# Mutating a minibinder against glutaredoxin 2

The target was glutaredoxin 2 from *Caballeronia glebae*.

Target sequence: MTSVSGAPFVLYGRAWCHLCGDMRAELEPIAARHGLGVEWIDIDEDPLLEARYDERVPVLTLDGVELCQYRLDARAVHAALGARRP

Starting minibinder sequence: SILLRLERELQELIRQIEAAVGSTDAALFKELSDELQILIQKMLRVATNPTIRSIIKERRREVSPAISFEALRDIGREVLIQFQKEIRLQLQ

A model of the two together, with the target as the first chain:
């Protein structure tokens, strides 16, 4: 299961991570404009996720496909949204 | 190599932070602190020695909006020292 809420965007992050909070804040208006949900996953709540993502967060996926790490890549996000089509 | 490239990037970032010591520019601080956070994460992806990784992870936690340019510089310098040890172990 890549998402429990069915949200197309999944953002892996952690509570103390400023980069993670920044990416979330930048993504939310873009996702809202396209009518898409964003699921926030705190990797520190699951040892397997922590082991996989510790050095990688923040990581953003859309429909299970990784789009960017560390900083929001607006070009990658918009390209993925364009390809997503109904 | 990726190790030598990351070392060079951190040396340059430390020079930029040092040049900013004494500044009151909050946007500049955020830019430099974000860059250090990213570089630390990239270094941790390639570092394998558990002691070196542990020290770098402790420094990673200390990077925050509440510290000074001087503290940011000092964190960068300690991470550089530890990563240079990692380079010696991997590339001998």
């Amino acid at each position: 299961m890549t998402s429990v809420s069915g949200a197309p965007f999944v953002l892996y992050g952690r509570a103390w991570c400023h980069l993670c909070g920044d990416m979330r804040a930048e993504l939310e208006p873009i996702a809202a404009r396209h009518g898409l949900g964003v699921e926030w996953i705190d990797i520190d709540e699951d040892p397997l996720l922590e082991a996989r993502y510790d050095e990688r967060v923040p990581v953003l996926t859309l429909d299970g496909v990784e789009l960017c790490q560390y900083r929001l890549d607006a070009r990658a996000v918009h390209a993925a949204l364009g390809a997503r089509r109904p | 190599s990726i190790l030598l490239r990351l070392e060079r990037e951190l040396q340059e970032l430390i020079r930029q932070i040092e040049a900013a010591v004494g500044s009151t520019d909050a946007a500049l601080f955020k830019e430099l602190s974000d860059e250090l956070q990213i570089l630390i994460q990239k270094m941790l992806r390639v570092a394998t020695n558990p002691t070196i990784r542990s020290i770098i992870k402790e420094r990673r936690r200390e990077v925050s909006p509440a510290i000074s340019f001087e503290a940011l510089r000092d964190i960068g310098r300690e991470v550089l020292i530890q990563f240079q040890k990692e380079i010696r172990l991997q590339l001998q």

All structures and binding effects described here were computed, not measured.

## Step 1: Arg45Met

Arg45Met, in helix 2, was predicted to bind far worse than the starting design, which served as the first template. Arginine had hydrogen-bonded to the target's Gln69 and Tyr70 and rested against its Glu55. Methionine removed a positive charge near target Arg56 but could not replace those bonds, and no reliable binding pose emerged.

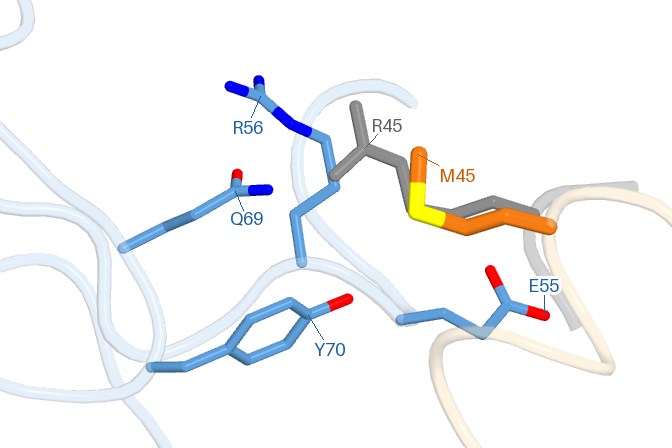
Arg45Met, with the old side chain in gray, the new one in orange, and target Glu55, Arg56, Gln69 and Tyr70 in blue. Throughout, dashed lines are the polar contacts of just the one model drawn; the text goes by what most predictions agree on, which may be fewer bonds.

## Step 2: Lys57His

With Lys57His, in helix 3, predicted affinity was much lower. Lysine had formed a salt bridge with target Asp54, whereas the shorter, mostly neutral histidine only grazed target Glu55. Binder Gln41 and Arg45 also lost hydrogen bonds to target Asp54 and Gln69, respectively, and new contacts elsewhere apparently could not compensate.

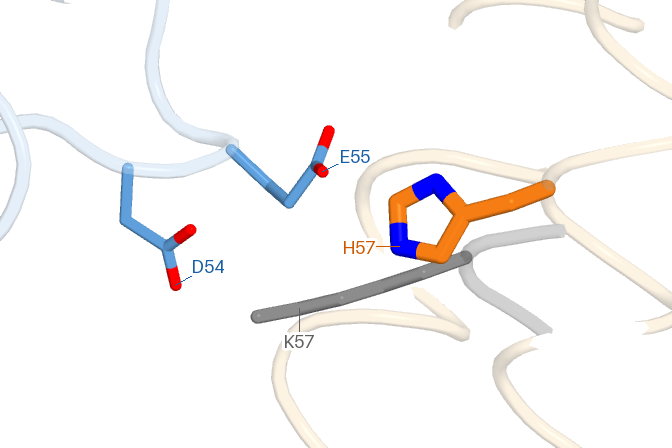
Lys57His beside target Asp54 and Glu55.

## Step 3: Arg45Tyr

Arg45Tyr was strongly disfavored by the calculation, which could not place the binder with confidence. Tyrosine can form hydrogen bonds, but its rigid ring probably could not reproduce arginine's flexible reach toward target Gln69 and Tyr70. Like methionine, it also lacked a positive charge to complement target Glu55.

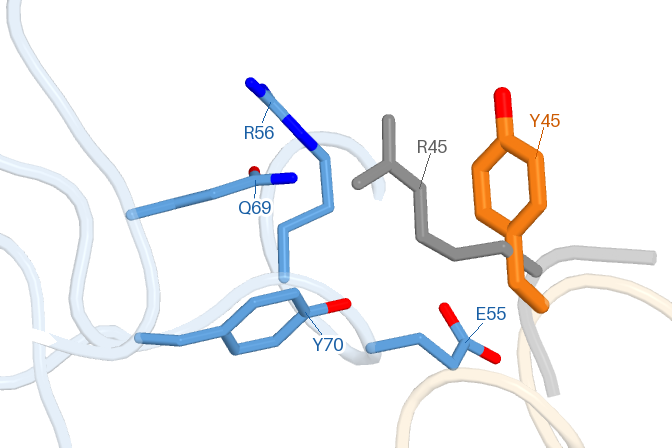
Arg45Tyr with target Glu55, Arg56, Gln69 and Tyr70.

## Step 4: Thr48Arg

Thr48Arg, in the loop after helix 2, was expected to reduce affinity. Neither residue made a lasting contact with the target, although binder Gln41 lost its hydrogen bond to the backbone of target Asp54. The effect may have been indirect, by a route the contacts did not reveal.

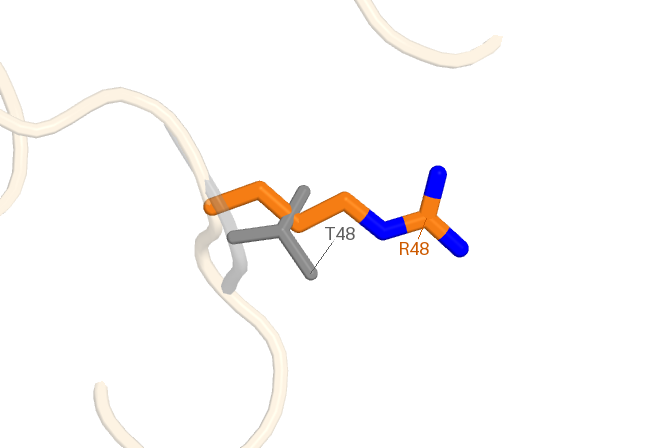
Thr48Arg, with no target residue near enough to draw.

## Step 5: Gln41Leu

Gln41Leu, in helix 2, was predicted to destabilize the complex severely. Glutamine had hydrogen-bonded to the target backbone at Asp54 and Val57 while lying against target Glu55 and Tyr70. Leucine gave no dependable pose, plausibly because its hydrocarbon side chain left those polar backbone groups without a partner.

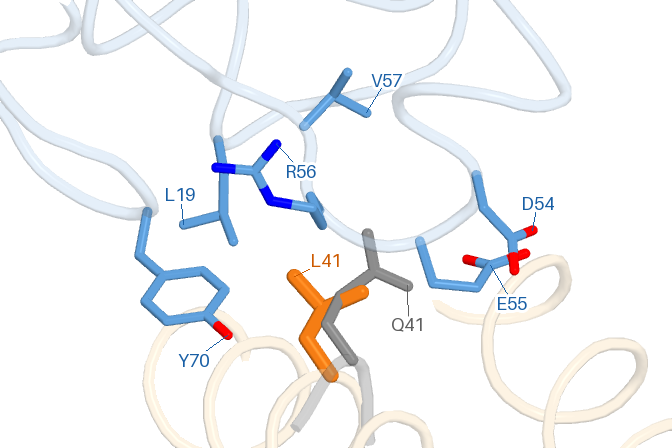
Gln41Leu among target residues including Asp54, Glu55, Val57 and Tyr70.

## Step 6: Arg60Leu

Predicted affinity fell sharply with Arg60Leu, in helix 3. Despite the like charge of target Arg14 nearby, arginine had leaned on target Trp16 and held target Asp54 through both a salt bridge and a backbone hydrogen bond. Leucine, shorter and uncharged, kept no stable contact, which likely outweighed what neighboring binder residues gained.

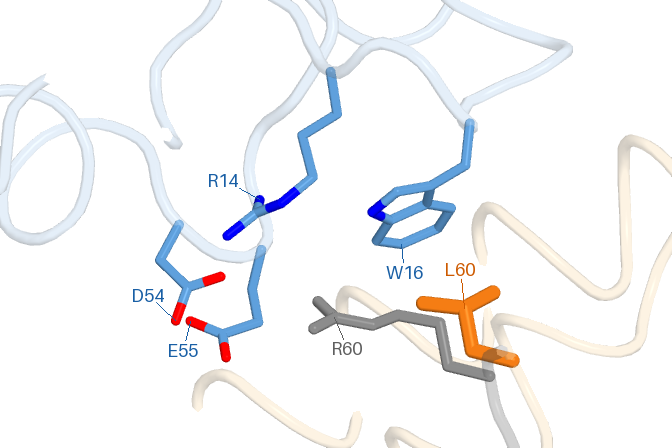
Arg60Leu with target Arg14, Trp16, Asp54 and Glu55.

## Step 7: Arg61Glu

The helix 3 mutation Arg61Glu was expected to reduce affinity greatly. Both side chains lay against target Trp16, so the contacts alone did not explain the loss. A negative charge may have been a poor match for that electron-rich ring or for the target's acidic Asp54 and Glu55.

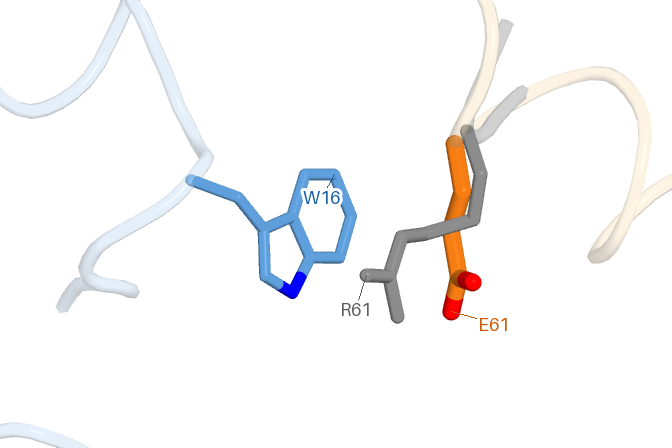
Arg61Glu next to target Trp16.

## Step 8: Gln41Lys

The Gln41Lys variant was predicted to bind far worse, leaving the starting design as the template. No convincing complex was modelled. Glutamine's amide can both donate and accept hydrogen bonds, whereas lysine only donates, and its longer, charged side chain probably fitted poorly against the target backbone at Asp54 and Val57.

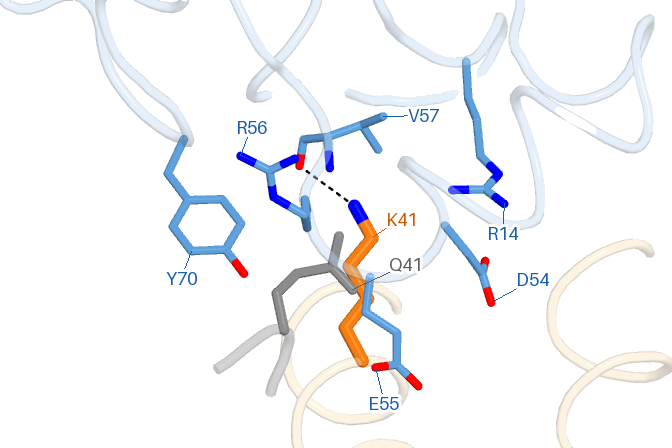
Gln41Lys among target residues including Asp54, Glu55, Arg56 and Val57.

## Step 9: Gln37Phe

Gln37Phe, in helix 2, was expected to enhance affinity, and this variant became the template. Glutamine had touched only Leu19 on the target. Phenylalanine kept that contact and extended to target Trp16 and Cys17. Its broad aromatic ring probably buried this hydrophobic patch more effectively than a polar amide could, and no hydrogen bond to the target had to be sacrificed.

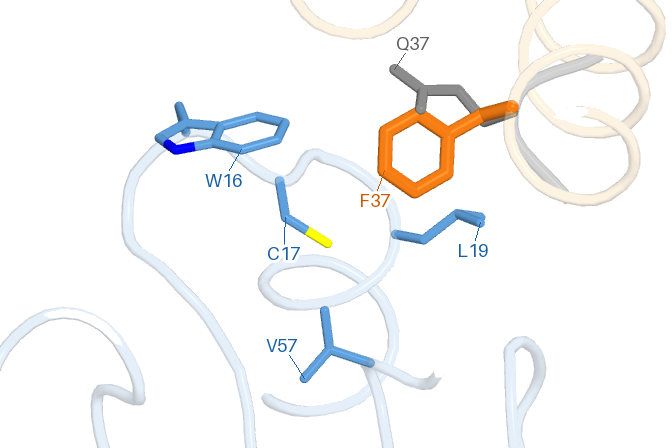
Gln37Phe with target Trp16, Cys17, Leu19 and Val57.

## Step 10: Arg61Lys

Arg61Lys left predicted affinity about level with the Phe37 template and was not kept. Lysine preserved both the positive charge and the contact with target Trp16. The salt bridge between binder Arg53 and target Glu55 disappeared, suggesting that it had contributed little.

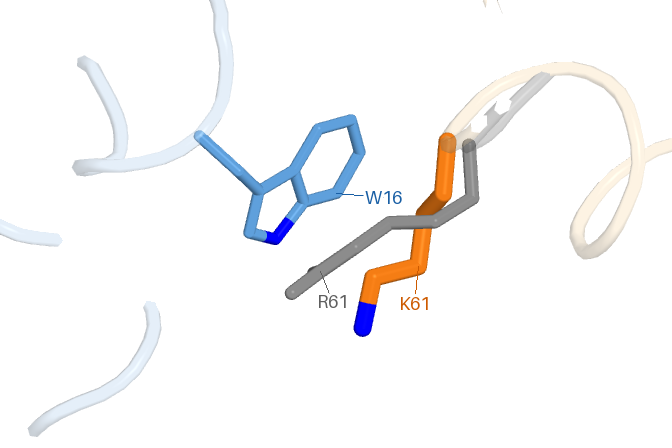
Arg61Lys beside target Trp16.

## Step 11: Leu44Ile

Leu44Ile, in helix 2, was neither favored nor disfavored by the calculation, so the template retained leucine. The two isomers, alike in size and hydrophobicity, both rested against target Glu55. Binder Arg53 again lost its salt bridge to that residue without evident cost.

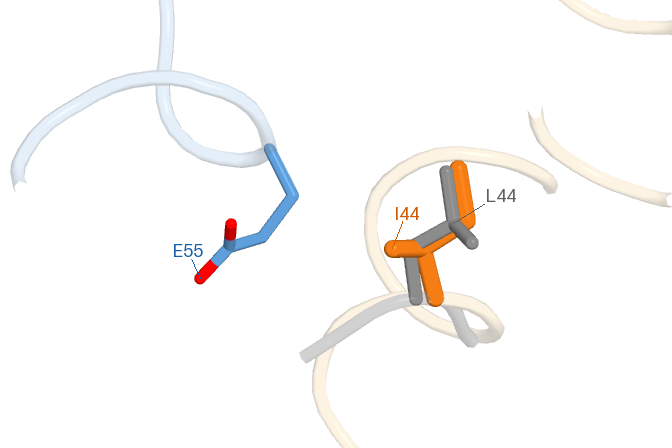
Leu44Ile next to target Glu55.

## Step 12: Leu44Phe

Leu44Phe was predicted to destabilize the complex markedly. Phenylalanine still met target Glu55, but the hydrogen bonds from binder Gln41 to the target's Asp54 backbone and from binder Arg45 to target Gln69 vanished, along with binder Arg53's salt bridge. Since isoleucine had lost that bridge harmlessly, the likelier cause was the bulkier ring disturbing the neighboring hydrogen bonds.

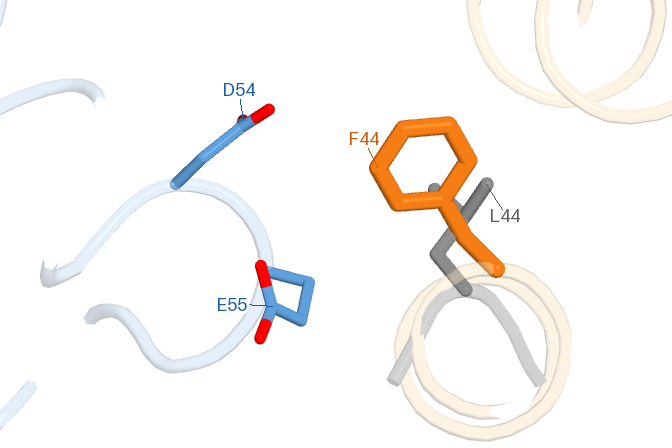
Leu44Phe with target Asp54 and Glu55.

## Step 13: Arg61His

With Arg61His, the design was predicted to bind about as well as the template, which stayed unchanged. Histidine maintained the contact with target Trp16. Taken with the lysine and glutamate results, this suggested that avoiding a negative charge here mattered more than carrying a full positive one.

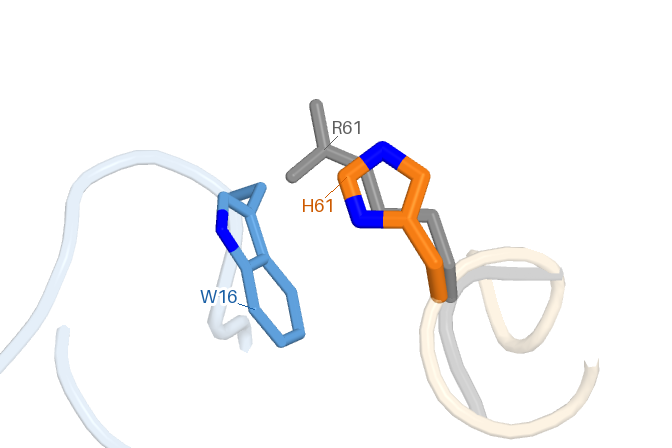
Arg61His alongside target Trp16.

## Step 14: Gln41Trp

Predicted affinity was far lower with Gln41Trp. The binder had no trustworthy pose, perhaps because the large indole could not fit where glutamine had reached the target backbone. Aliphatic, charged and aromatic replacements had now all fared badly, pointing to a need for both the size and the hydrogen bonding of glutamine.

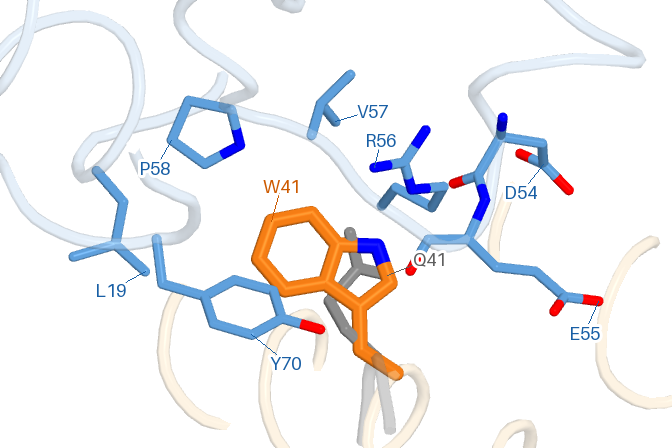
Gln41Trp among target residues including Asp54, Val57, Pro58 and Tyr70.

## Step 15: Val63Ile

Val63Ile, in helix 3, was expected to leave affinity essentially unchanged and was not carried forward. Valine had made no persistent target contact, and isoleucine merely brushed target His18, presumably burying too little extra surface to matter.

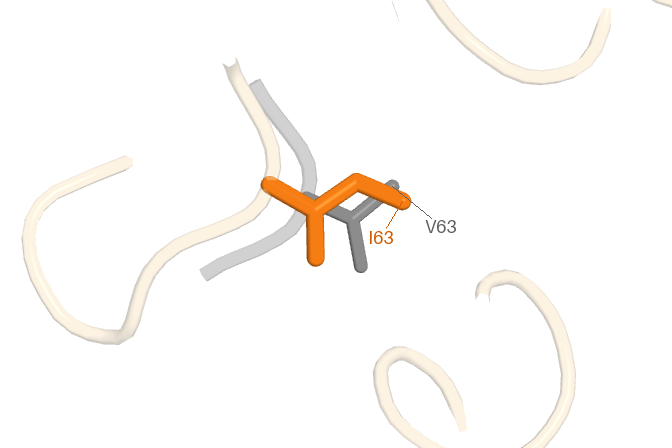
Val63Ile, with no target residue within drawing distance.

## Step 16: Ser33Lys

Ser33Lys, in helix 2, was predicted to stabilize the complex and joined Gln37Phe in the template. Serine had not engaged the target consistently, whereas the long lysine side chain lay against target His18.

Nearby binder contacts shifted too. Asp34 gained a hydrogen bond to that histidine and Phe37 settled against it, while Pro65 lost touch with it. Binder Ser64 also gained a hydrogen bond to the backbone of target Trp16. The benefit may therefore have come from a closer fit across this patch as well as from lysine's own contact.

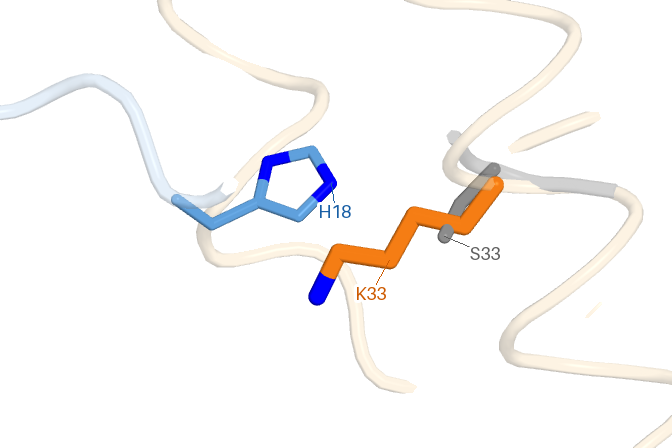
Ser33Lys beside target His18.

## Step 17: Asp34Glu

Asp34Glu, in helix 2, was disfavored by the calculation relative to the new template and was dropped. Like aspartate, glutamate touched target Leu19, formed a salt bridge with target Arg71 and sat near the like-charged target Asp22. However, it lost the hydrogen bond to target His18, probably because the extra methylene displaced the carboxylate. A new salt bridge from binder Glu31 to target Arg71 apparently did not make up the difference.

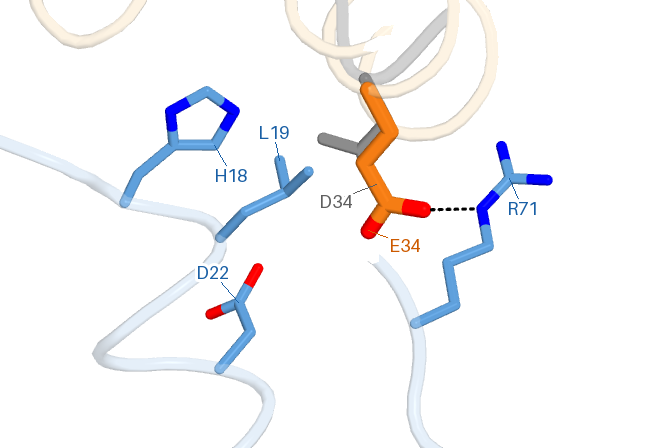
Asp34Glu with target His18, Leu19, Asp22 and Arg71.

## The design with Gln37Phe and Ser33Lys

The best design overall carried Gln37Phe and Ser33Lys. It was predicted to bind far better than the starting minibinder, and its interface was modelled with confidence.

Final sequence: SILLRLERELQELIRQIEAAVGSTDAALFKELKDELFILIQKMLRVATNPTIRSIIKERRREVSPAISFEALRDIGREVLIQFQKEIRLQLQ

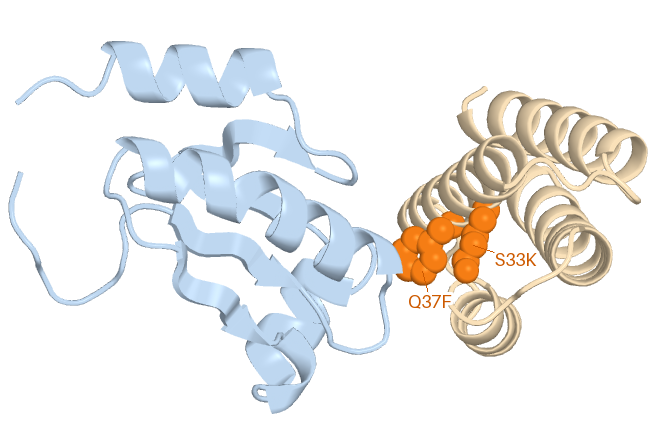
The whole final complex, with the target in pale blue, the binder in pale orange, and the Ser33Lys and Gln37Phe side chains as orange spheres.

## What this target wants from a binder

The predictions favored a binder that used helices 2 and 3 to combine close packing with well-placed polar groups. Both gains came against the target stretch from Trp16 to Leu19, through an aromatic ring at binder position 37 and a long lysine at 33. Beside them, aspartate was preferred to glutamate at 34, apparently for its hydrogen bond to target His18.

Against the target segments Asp54 to Val57 and Gln69 to Tyr70, the calculations favored the binder's original polar residues: glutamine at 41 for backbone hydrogen bonds, arginine at 45 to reach target Gln69, and lysine at 57 and arginine at 60 to pair with target Asp54. Binder Lys30, Ile38, Lys42 and Ser64 also made contacts, but their importance went untested.

The changes to avoid, according to the predictions, were replacing those polar anchors, adding aromatic bulk at binder position 44, and placing an acid at 61 or arginine at 48. Isoleucine at 44 or 63 and lysine or histidine at 61 were tolerated but brought no predicted gain.